# Fitting a nanobody to a spider PDZ domain

How can a binder grip a surface made largely of β-strands, where greasy side chains lie among acids and amides? Covering the former releases water favorably, but covering the latter has a cost unless new polar partners replace that water. The target here is a PDZ domain-containing protein from Nephilidae, and the binder is a nanobody. Every structure and outcome below comes from computation, with nothing measured.

Target sequence: MSAKCIWVQLNGPPWGFRMKEEIKGDGASLVVSRVNSKGREQGLKEGDRVLSVNGQPTAEMTHADAQRVIRESSSGIELQIERYSI

Starting nanobody: QVQLQESGGGLVQAGGSLRLSCAASGRTSDIDIMGWFRQAPGKEREFVATIRLDGGRTYYTDSVKGRFTISRDNAKNTVYLQMNSLKPDDTAVYYCAAYMAPKEYTMPLGLKPYWGQGTQVTVSS

Modelled complex:
């Protein structure tokens, strides 16, 4: 099992995805929980773990702050995500 | 291991300028993002600016947009923060941060942060 770090560009609202907080062992992370056709065309998949939003690592912000940054953006955003493969 | 060394902090009058530097050494090939955070006494550390080392795209917190510029020396693993039109509210310890994202790995590691020791910026009225 391996993981990849991928940069995904999203071109403006509506963003085409939802996130949720996932709690594991010693911490919580933001995970892409729903993706519509716009989100998929831009390269997102359900299960992607959000590592940074517009260059700011999510480890250094609350999950509410990360959601707020995305929700309040009026232009494109850049996500860095972690994706697992088998 | 990555080591980060900040410099350029100091005391400056409101309206003045300072330029912070952060030099990265050690295993720098996997650094993906570098940036600056700051922490004022009694407050939580807050994001100031980051730069993506691939392509140089920059990001800023709203309170510094138009006043601060983050940049990178392409020949060195050094980033700079040019701080103009400084306000007393900018007074803080400024920390350089480097985030590693290896291209591929067998276990999920996420972004791994490295921190400098911090440099004091004091803006007097």
């Amino acid at each position: 099992m391996s993981a990849k770090c991928i940069w995904v560009q999203l071109n403006g609202p509506p963003w085409g995805f939802r996130m949720k907080e996932e709690i594991k062992g010693d911490g919580a992370s933001l995970v892409v929980s729903r993706v519509n056709s716009k989100g998929r065309e831009q390269g997102l998949k359900e299960g992607d773990r959000v590592l940074s939003v517009n260059g700011q690592p999510t480890a250094e912000m609350t999950h509410a702050d990360a959601q707020r940054v995305i929700r309040e953006s009026s232009s494109g955003i850049e996500l860095q995500i972690e994706r697992y493969s088998i | 291991q990555v080591q980060l060394q900040e410099s350029g902090g100091g005391l400056v009058q409101a309206g003045g300028s300072l330029r912070l530097s952060c030099a990265a050494s050690g295993r720098t090939s996997d650094i993906d993002i570098m940036g600056w955070f700051r922490q004022a006494p009694g407050k939580e550390r807050e994001f100031v600016a980051t730069i993506r080392l691939d392509g140089g795209r920059t990001y800023y917190t709203d309170s510094v947009k138009g006043r601060f510029t983050i940049s990178r020396d392409n020949a060195k693993n050094t980033v700079y923060l040019q701080m103009n039109s400084l306000k007393p509210d900018d007074t803080a310890v400024y920390y350089c941060a480097a985030y590693m994202a290896p291209k591929e790995y067998t276990m999920p590691l996420g972004l791994k942060p490295y921190w400098g020791q911090g440099t004091q910026v004091t803006v007097s009225s």

Numbering runs sequentially along each chain, without an antibody scheme. All substitutions are in the binder. Each mutant is built from and compared with the parent sequence, meaning the best design so far.

## Mutant 1

Q: Is isoleucine 33 to leucine with arginine 52 to phenylalanine a predicted improvement or regression in binding?

A: A large regression. In the parent, both residues lie against target Trp7, and Arg52 in CDR2 forms a salt bridge with target Glu78. Phenylalanine cannot supply that charge, a plausible cause, though the mutant yields no reliable structure to check.

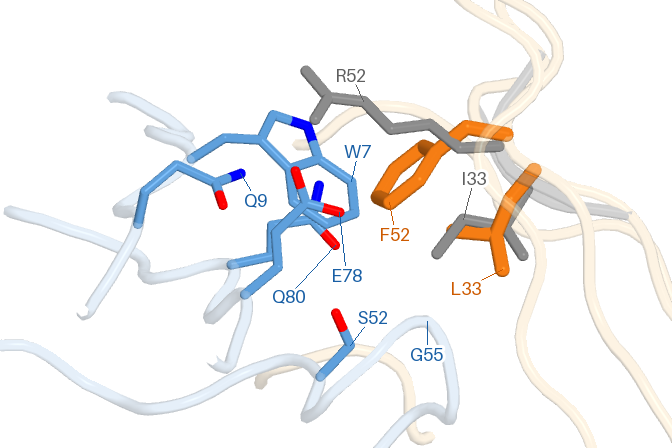
Isoleucine 33 to leucine and arginine 52 to phenylalanine, with old side chains gray, new ones orange, and target residues including Trp7 and Glu78 blue. In every panel, a dashed line is a polar contact in that particular model; only those that persist from model to model count as bonds in the text.

## Mutant 2

Q: Is arginine 52 to alanine with tyrosine 99 to arginine expected to enhance or reduce affinity?

A: It is expected to reduce it sharply. No dependable pose emerges, but alanine is presumably too short to reach target Trp7 or Glu78. CDR3 also loses the Tyr99 ring that rests on target Pro57 and Glu60.

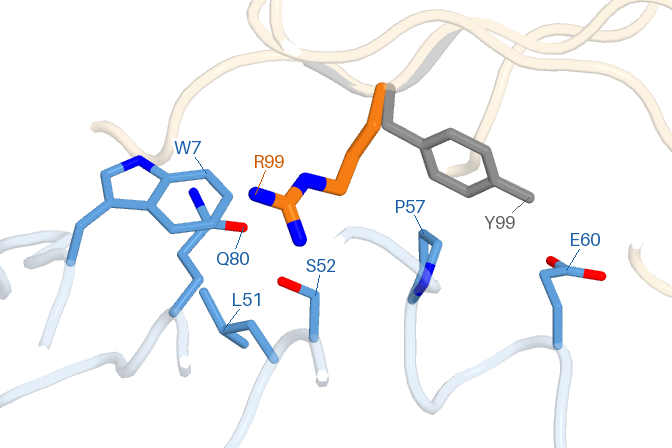
Tyrosine 99 to arginine, near target Leu51, Pro57 and Glu60.

## Mutant 3

Q: Which way does predicted binding move with tyrosine 105 to phenylalanine and leucine 111 to methionine?

A: It stays about flat, and the parent is kept. Binder residue 105 gives up hydrogen bonds to target Ala3 and Glu82 and settles against Met1 and Tyr84. Binder Met111 still covers target Leu51 and Pro57 and adds Gln80. The new packing may offset the losses.

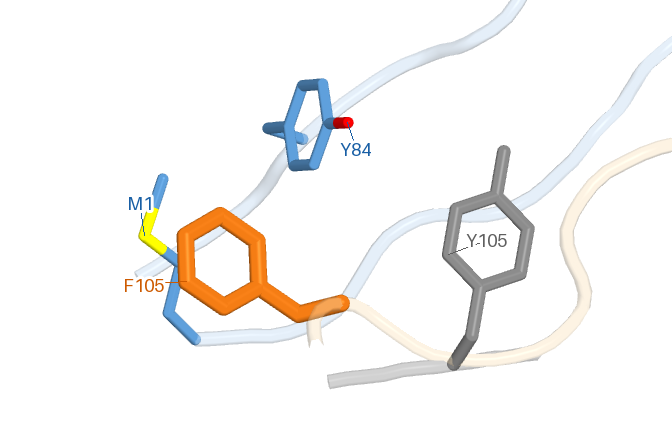
Tyrosine 105 to phenylalanine, with target Met1 and Tyr84.

## Mutant 4

Q: Does threonine 50 to glycine with tyrosine 59 to phenylalanine damage predicted binding?

A: It does; binding suffers. Each substitution removes a CDR2 hydroxyl: Thr50 hydrogen-bonds to the backbone of target Gly55, and Tyr59 to target Glu78. Either loss could matter, but the mutant's placement is uncertain.

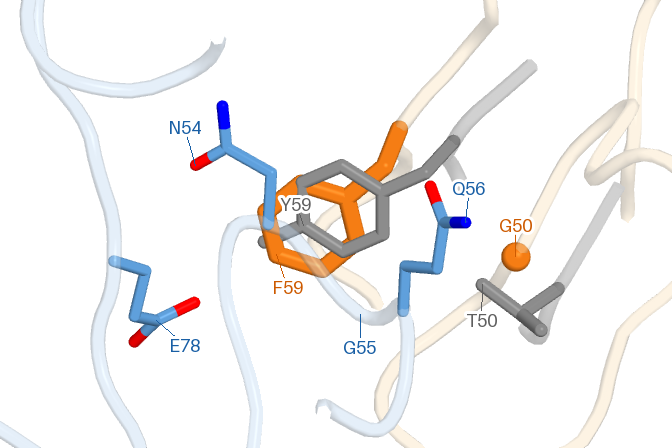
Threonine 50 to glycine and tyrosine 59 to phenylalanine, near target Gly55 and Glu78.

## Mutant 5

Q: Is the target predicted to be bound less tightly after threonine 106 to serine and proline 108 to arginine?

A: No, about equally tightly, so the parent stays. The binder shifts, with Arg108 forming a salt bridge to target Asp26 and Ser106 a backbone hydrogen bond to target Arg49. Binder Tyr105 loses its backbone pairing with target Ala3, so gains and losses seem to cancel.

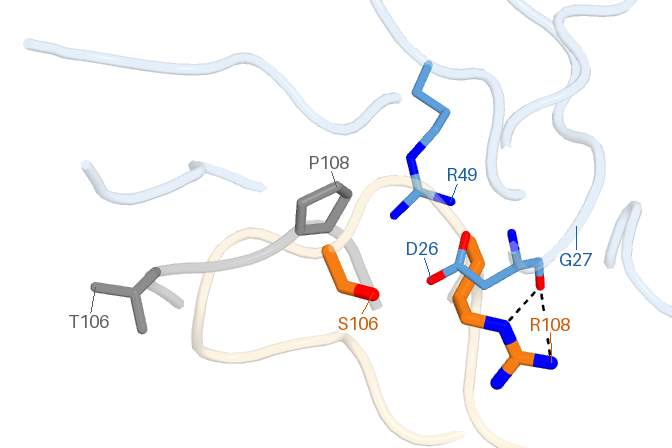
Threonine 106 to serine and proline 108 to arginine, with target Asp26 and Arg49.

## Mutant 6

Q: Does tyrosine 105 to asparagine with leucine 111 to asparagine improve predicted binding over the parent sequence?

A: No, binding declines. The parent's Tyr105 lies on target Ala3, Cys5 and Glu82, and its Leu111 on target Leu51 and Pro57. Small polar amides probably cover these surfaces poorly, although no trustworthy complex confirms this.

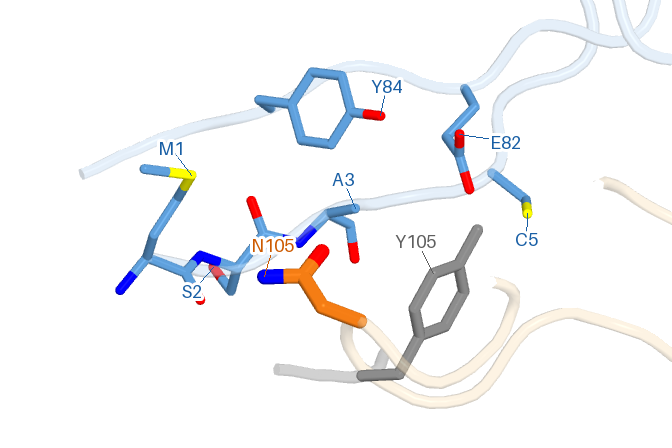
Tyrosine 105 to asparagine, near target Ala3, Cys5 and Glu82.

## Mutant 7

Q: Is aspartate 32 to leucine with tyrosine 59 to glycine an improvement or a regression in modelled binding?

A: A large regression. Leucine cannot reproduce the hydrogen bond from Asp32 in CDR1 to target Gln80, and glycine has no ring to lay over target Asn54 and Gly55. With the pose unresolved, both remain suspects.

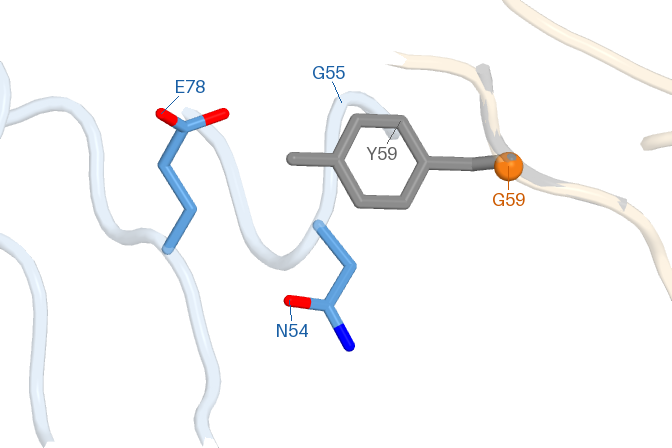
Tyrosine 59 to glycine, with target Asn54, Gly55 and Glu78.

## Mutant 8

Q: Is threonine 50 to leucine with lysine 103 to leucine expected to raise or lower affinity?

A: It is expected to lower it greatly. The parent's Lys103 only grazes target Lys4 and Cys5, so suspicion falls on binder position 50, where leucine lacks the hydroxyl and may crowd target Gly55. No reliable structure settles the matter.

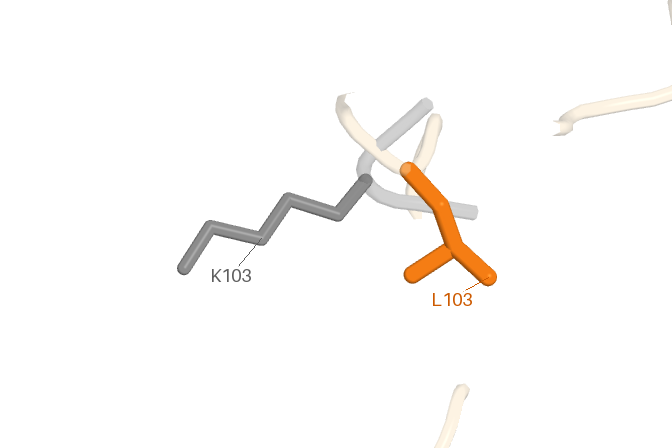
Lysine 103 to leucine, with no target residue close enough to draw.

## Mutant 9

Q: In which direction does computed binding move with tyrosine 59 to asparagine and tyrosine 105 to phenylalanine?

A: Downward. The mutant cannot be placed with confidence. Binder Phe105 is tolerated in mutant 3, albeit with a different companion, so the likelier cause is that Asn59 cannot both cover target Gly55 and reach Glu78.

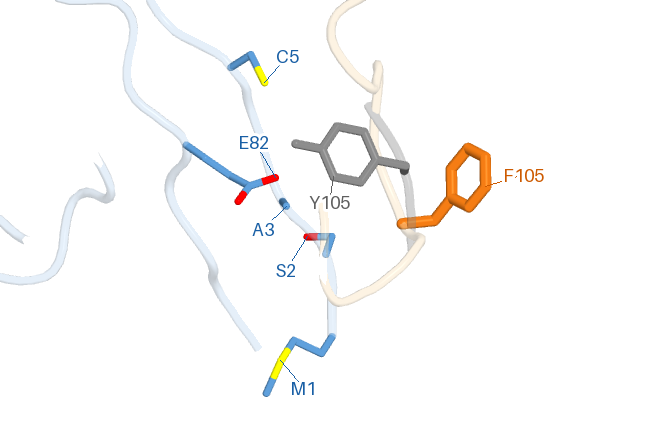
Tyrosine 105 to phenylalanine, near target Ala3, Cys5 and Glu82.

## Mutant 10

Q: Does arginine 52 to phenylalanine with tyrosine 59 to lysine harm predicted binding?

A: It does, severely. Both parent residues bond to target Glu78. Lysine keeps a positive charge in CDR2, yet no convincing pose forms, suggesting that charge alone cannot replace the original geometry.

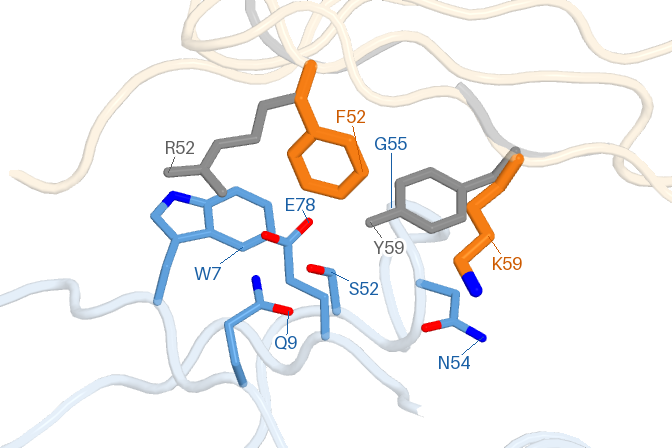
Arginine 52 to phenylalanine and tyrosine 59 to lysine, near target Trp7, Gly55 and Glu78.

## Mutant 11

Q: Is the target expected to be held less tightly after tyrosine 105 to valine and leucine 111 to aspartate?

A: Yes, far less tightly. The bound arrangement is unclear, but aspartate would bring a charge against nonpolar target Leu51 and Pro57, while valine lacks tyrosine's hydroxyl for target Glu82.

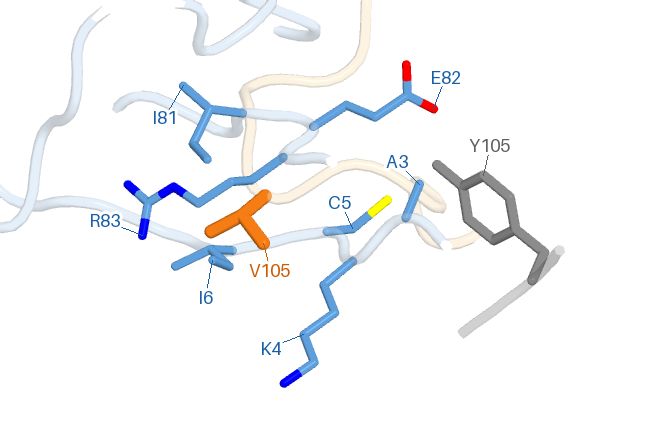
Tyrosine 105 to valine, with target Ala3, Cys5 and Glu82.

## Mutant 12

Q: Compared with the parent sequence, does threonine 106 to isoleucine with leucine 109 to tryptophan improve predicted binding?

A: No, it declines. The parent's Thr106 merely brushes target Met1 and Ser2, and its Leu109 bonds to target Glu82 through the backbone. These contacts do not explain the decline, and the mutant offers no firm pose.

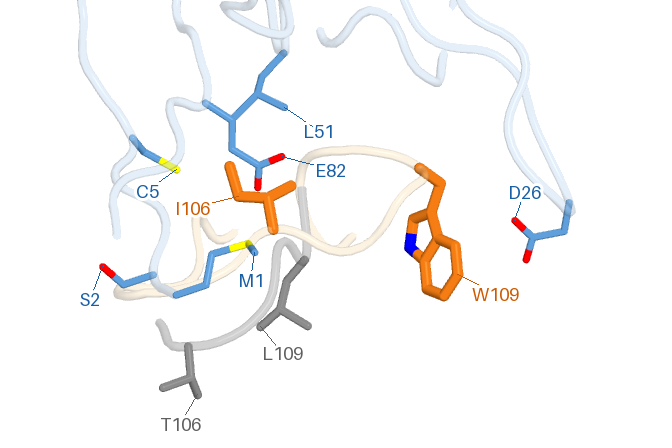
Threonine 106 to isoleucine and leucine 109 to tryptophan, near target Met1, Ser2 and Glu82.

## Mutant 13

Q: Is leucine 111 to isoleucine with proline 113 to leucine a predicted improvement or regression in binding?

A: A large improvement, and this mutant becomes the parent sequence. In CDR3, Leu113 rests against target Glu60, which proline hardly reaches, while Ile111 keeps target Leu51 but leaves Pro57. Binder Tyr99 moves its hydrogen bond from target Glu60 to the Leu51 backbone, and binder Lys103 gains a backbone pairing with target Cys5. Replacing a rigid proline may let the loop seat better, but neither substitution is tested alone.

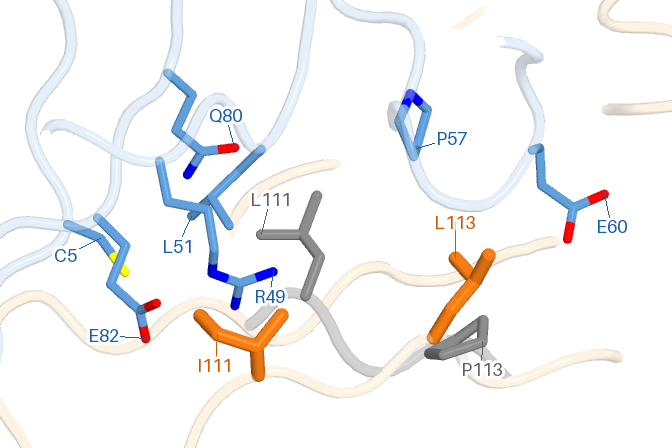
Leucine 111 to isoleucine and proline 113 to leucine, with target Leu51, Pro57 and Glu60.

## Mutant 14

Q: Is tyrosine 105 to serine with threonine 106 to serine expected to enhance or reduce affinity?

A: It is expected to reduce it greatly. Binder Ser105 keeps the backbone pairing with target Ala3 but loses the packing on Ala3, Cys5 and Glu82 and the hydrogen bond to Glu82. Binder Asp32 also lets go of target Trp7. Since binder residue 106 makes little contact either way, the missing tyrosine is the likelier cause.

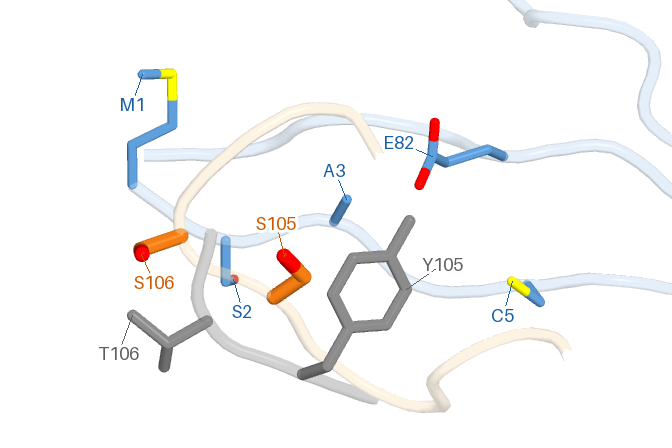
Tyrosine 105 to serine and threonine 106 to serine, near target Ala3, Cys5 and Glu82.

## Mutant 15

Q: Which way does modelled binding move with aspartate 32 to glycine and alanine 101 to methionine?

A: Downward. Binder Met101 extends beyond target Cys5 to Ile6, Trp7 and Gln80, but binder Gly32 forfeits hydrogen bonds to target Trp7 and Gln80. The pairing of binder Lys103 with target Cys5 also disappears. Extra packing apparently fails to repay these losses.

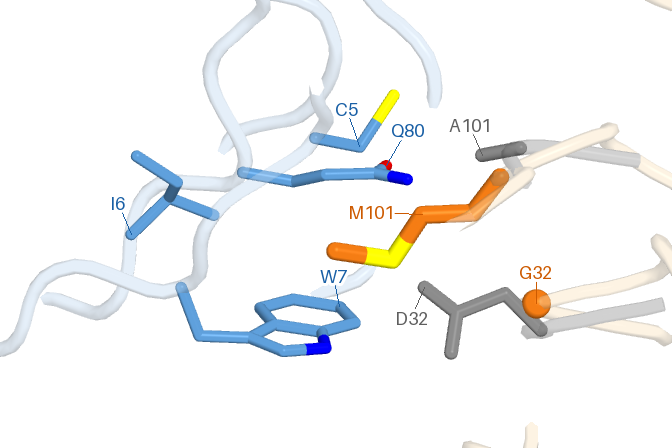
Aspartate 32 to glycine and alanine 101 to methionine, with target Cys5, Trp7 and Gln80.

## Mutant 16

Q: Does arginine 52 to methionine with tyrosine 59 to arginine damage predicted binding?

A: It does, badly. Methionine might still cover target Trp7, but it cannot form a salt bridge with Glu78. An arginine at binder position 59 seems no replacement, though there is no dependable structure to inspect.

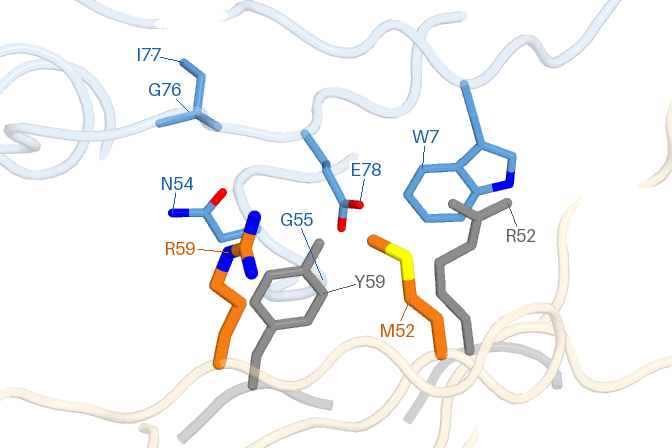
Arginine 52 to methionine and tyrosine 59 to arginine, near target Trp7, Gly55 and Glu78.

## Mutant 17

Q: Is the target predicted to be bound less tightly after arginine 52 to glycine and arginine 57 to lysine?

A: Yes, much less tightly. Both parent arginines form salt bridges with target Glu78, and Arg57 also bonds to target Gln9. The mutant's pose is uncertain, but one lysine probably cannot sustain this network.

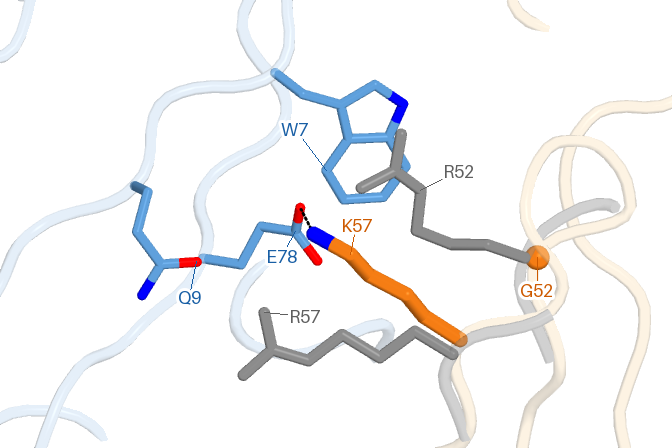
Arginine 52 to glycine and arginine 57 to lysine, with target Trp7, Gln9 and Glu78.

## Mutant 18

Q: Does alanine 101 to valine with methionine 107 to glycine improve predicted binding over the parent sequence?

A: Yes, binding improves, and both substitutions carry forward. Binder Val101 keeps target Cys5 and adds Gln80, while binder Gly107 surrenders methionine's contact with target Tyr84. Binder Thr106 and Ile111 now meet target Ser2 and Glu82 respectively, although binder Tyr105 loses some packing. Modest added bulk, a more flexible loop, or both may be responsible.

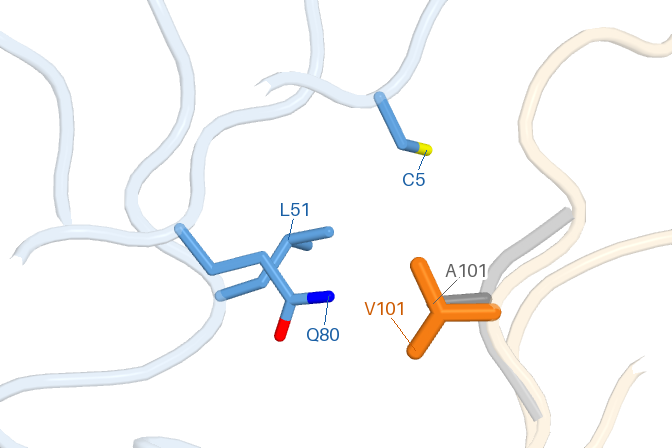
Alanine 101 to valine, near target Cys5, Leu51 and Gln80.

## Mutant 19

Q: Is tyrosine 99 to leucine with glutamate 104 to aspartate an improvement or a regression in computed binding?

A: A large regression. Binder Leu99 loses the hydrogen bond to the target Leu51 backbone and the close fit against Leu51 and Pro57. The shorter binder Asp104 no longer reaches target Lys4, and binder Lys103 unpairs from target Cys5, suggesting that this stretch of CDR3 loosens.

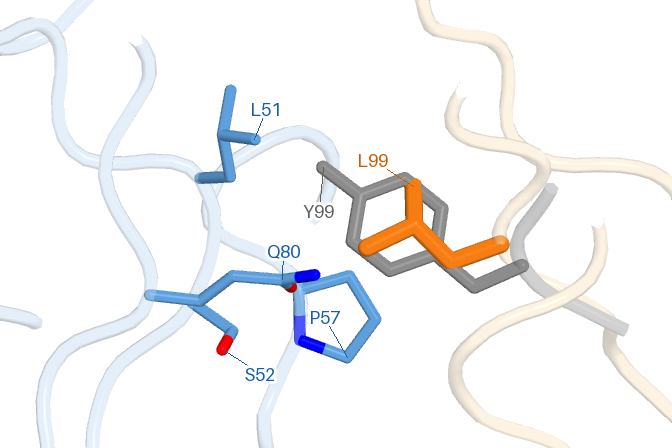
Tyrosine 99 to leucine, with target Leu51, Pro57 and Gln80.

## What this target wants from a binder

The best design is mutant 18, predicted to bind far better than the start, with a confidently modelled interface. It carries alanine 101 to valine, methionine 107 to glycine, leucine 111 to isoleucine and proline 113 to leucine.

Final sequence: QVQLQESGGGLVQAGGSLRLSCAASGRTSDIDIMGWFRQAPGKEREFVATIRLDGGRTYYTDSVKGRFTISRDNAKNTVYLQMNSLKPDDTAVYYCAAYMVPKEYTGPLGIKLYWGQGTQVTVSS

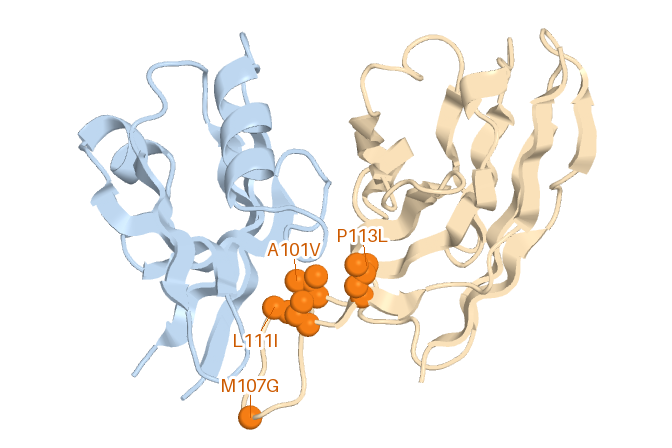
The final complex, with the target pale blue, the binder pale orange, and side chains that differ from the start as orange spheres.

Because substitutions come in pairs, preferences at single positions are inferences. In CDR1 and CDR2, the predictions favor keeping the polar network: binder Arg52, Arg57 and Tyr59 around target Glu78, the binder Thr50 hydroxyl at target Gly55, and binder Asp32 at target Trp7 and Gln80. Every mutant that disturbs it fares worse, and all those lacking Arg52 fare far worse.

In CDR3, they favor tyrosine at 99, an aromatic ring at 105, a compact nonpolar residue at 101, and aliphatic side chains at 111 and 113 against target Leu51, Pro57 and Glu60, with the loop's backbone paired to target Ala3 and Cys5. They disfavor moving the positive charge from binder position 52 to 59, shrinking 105, placing polar groups at 111, and trading hydrogen bonds for bulk.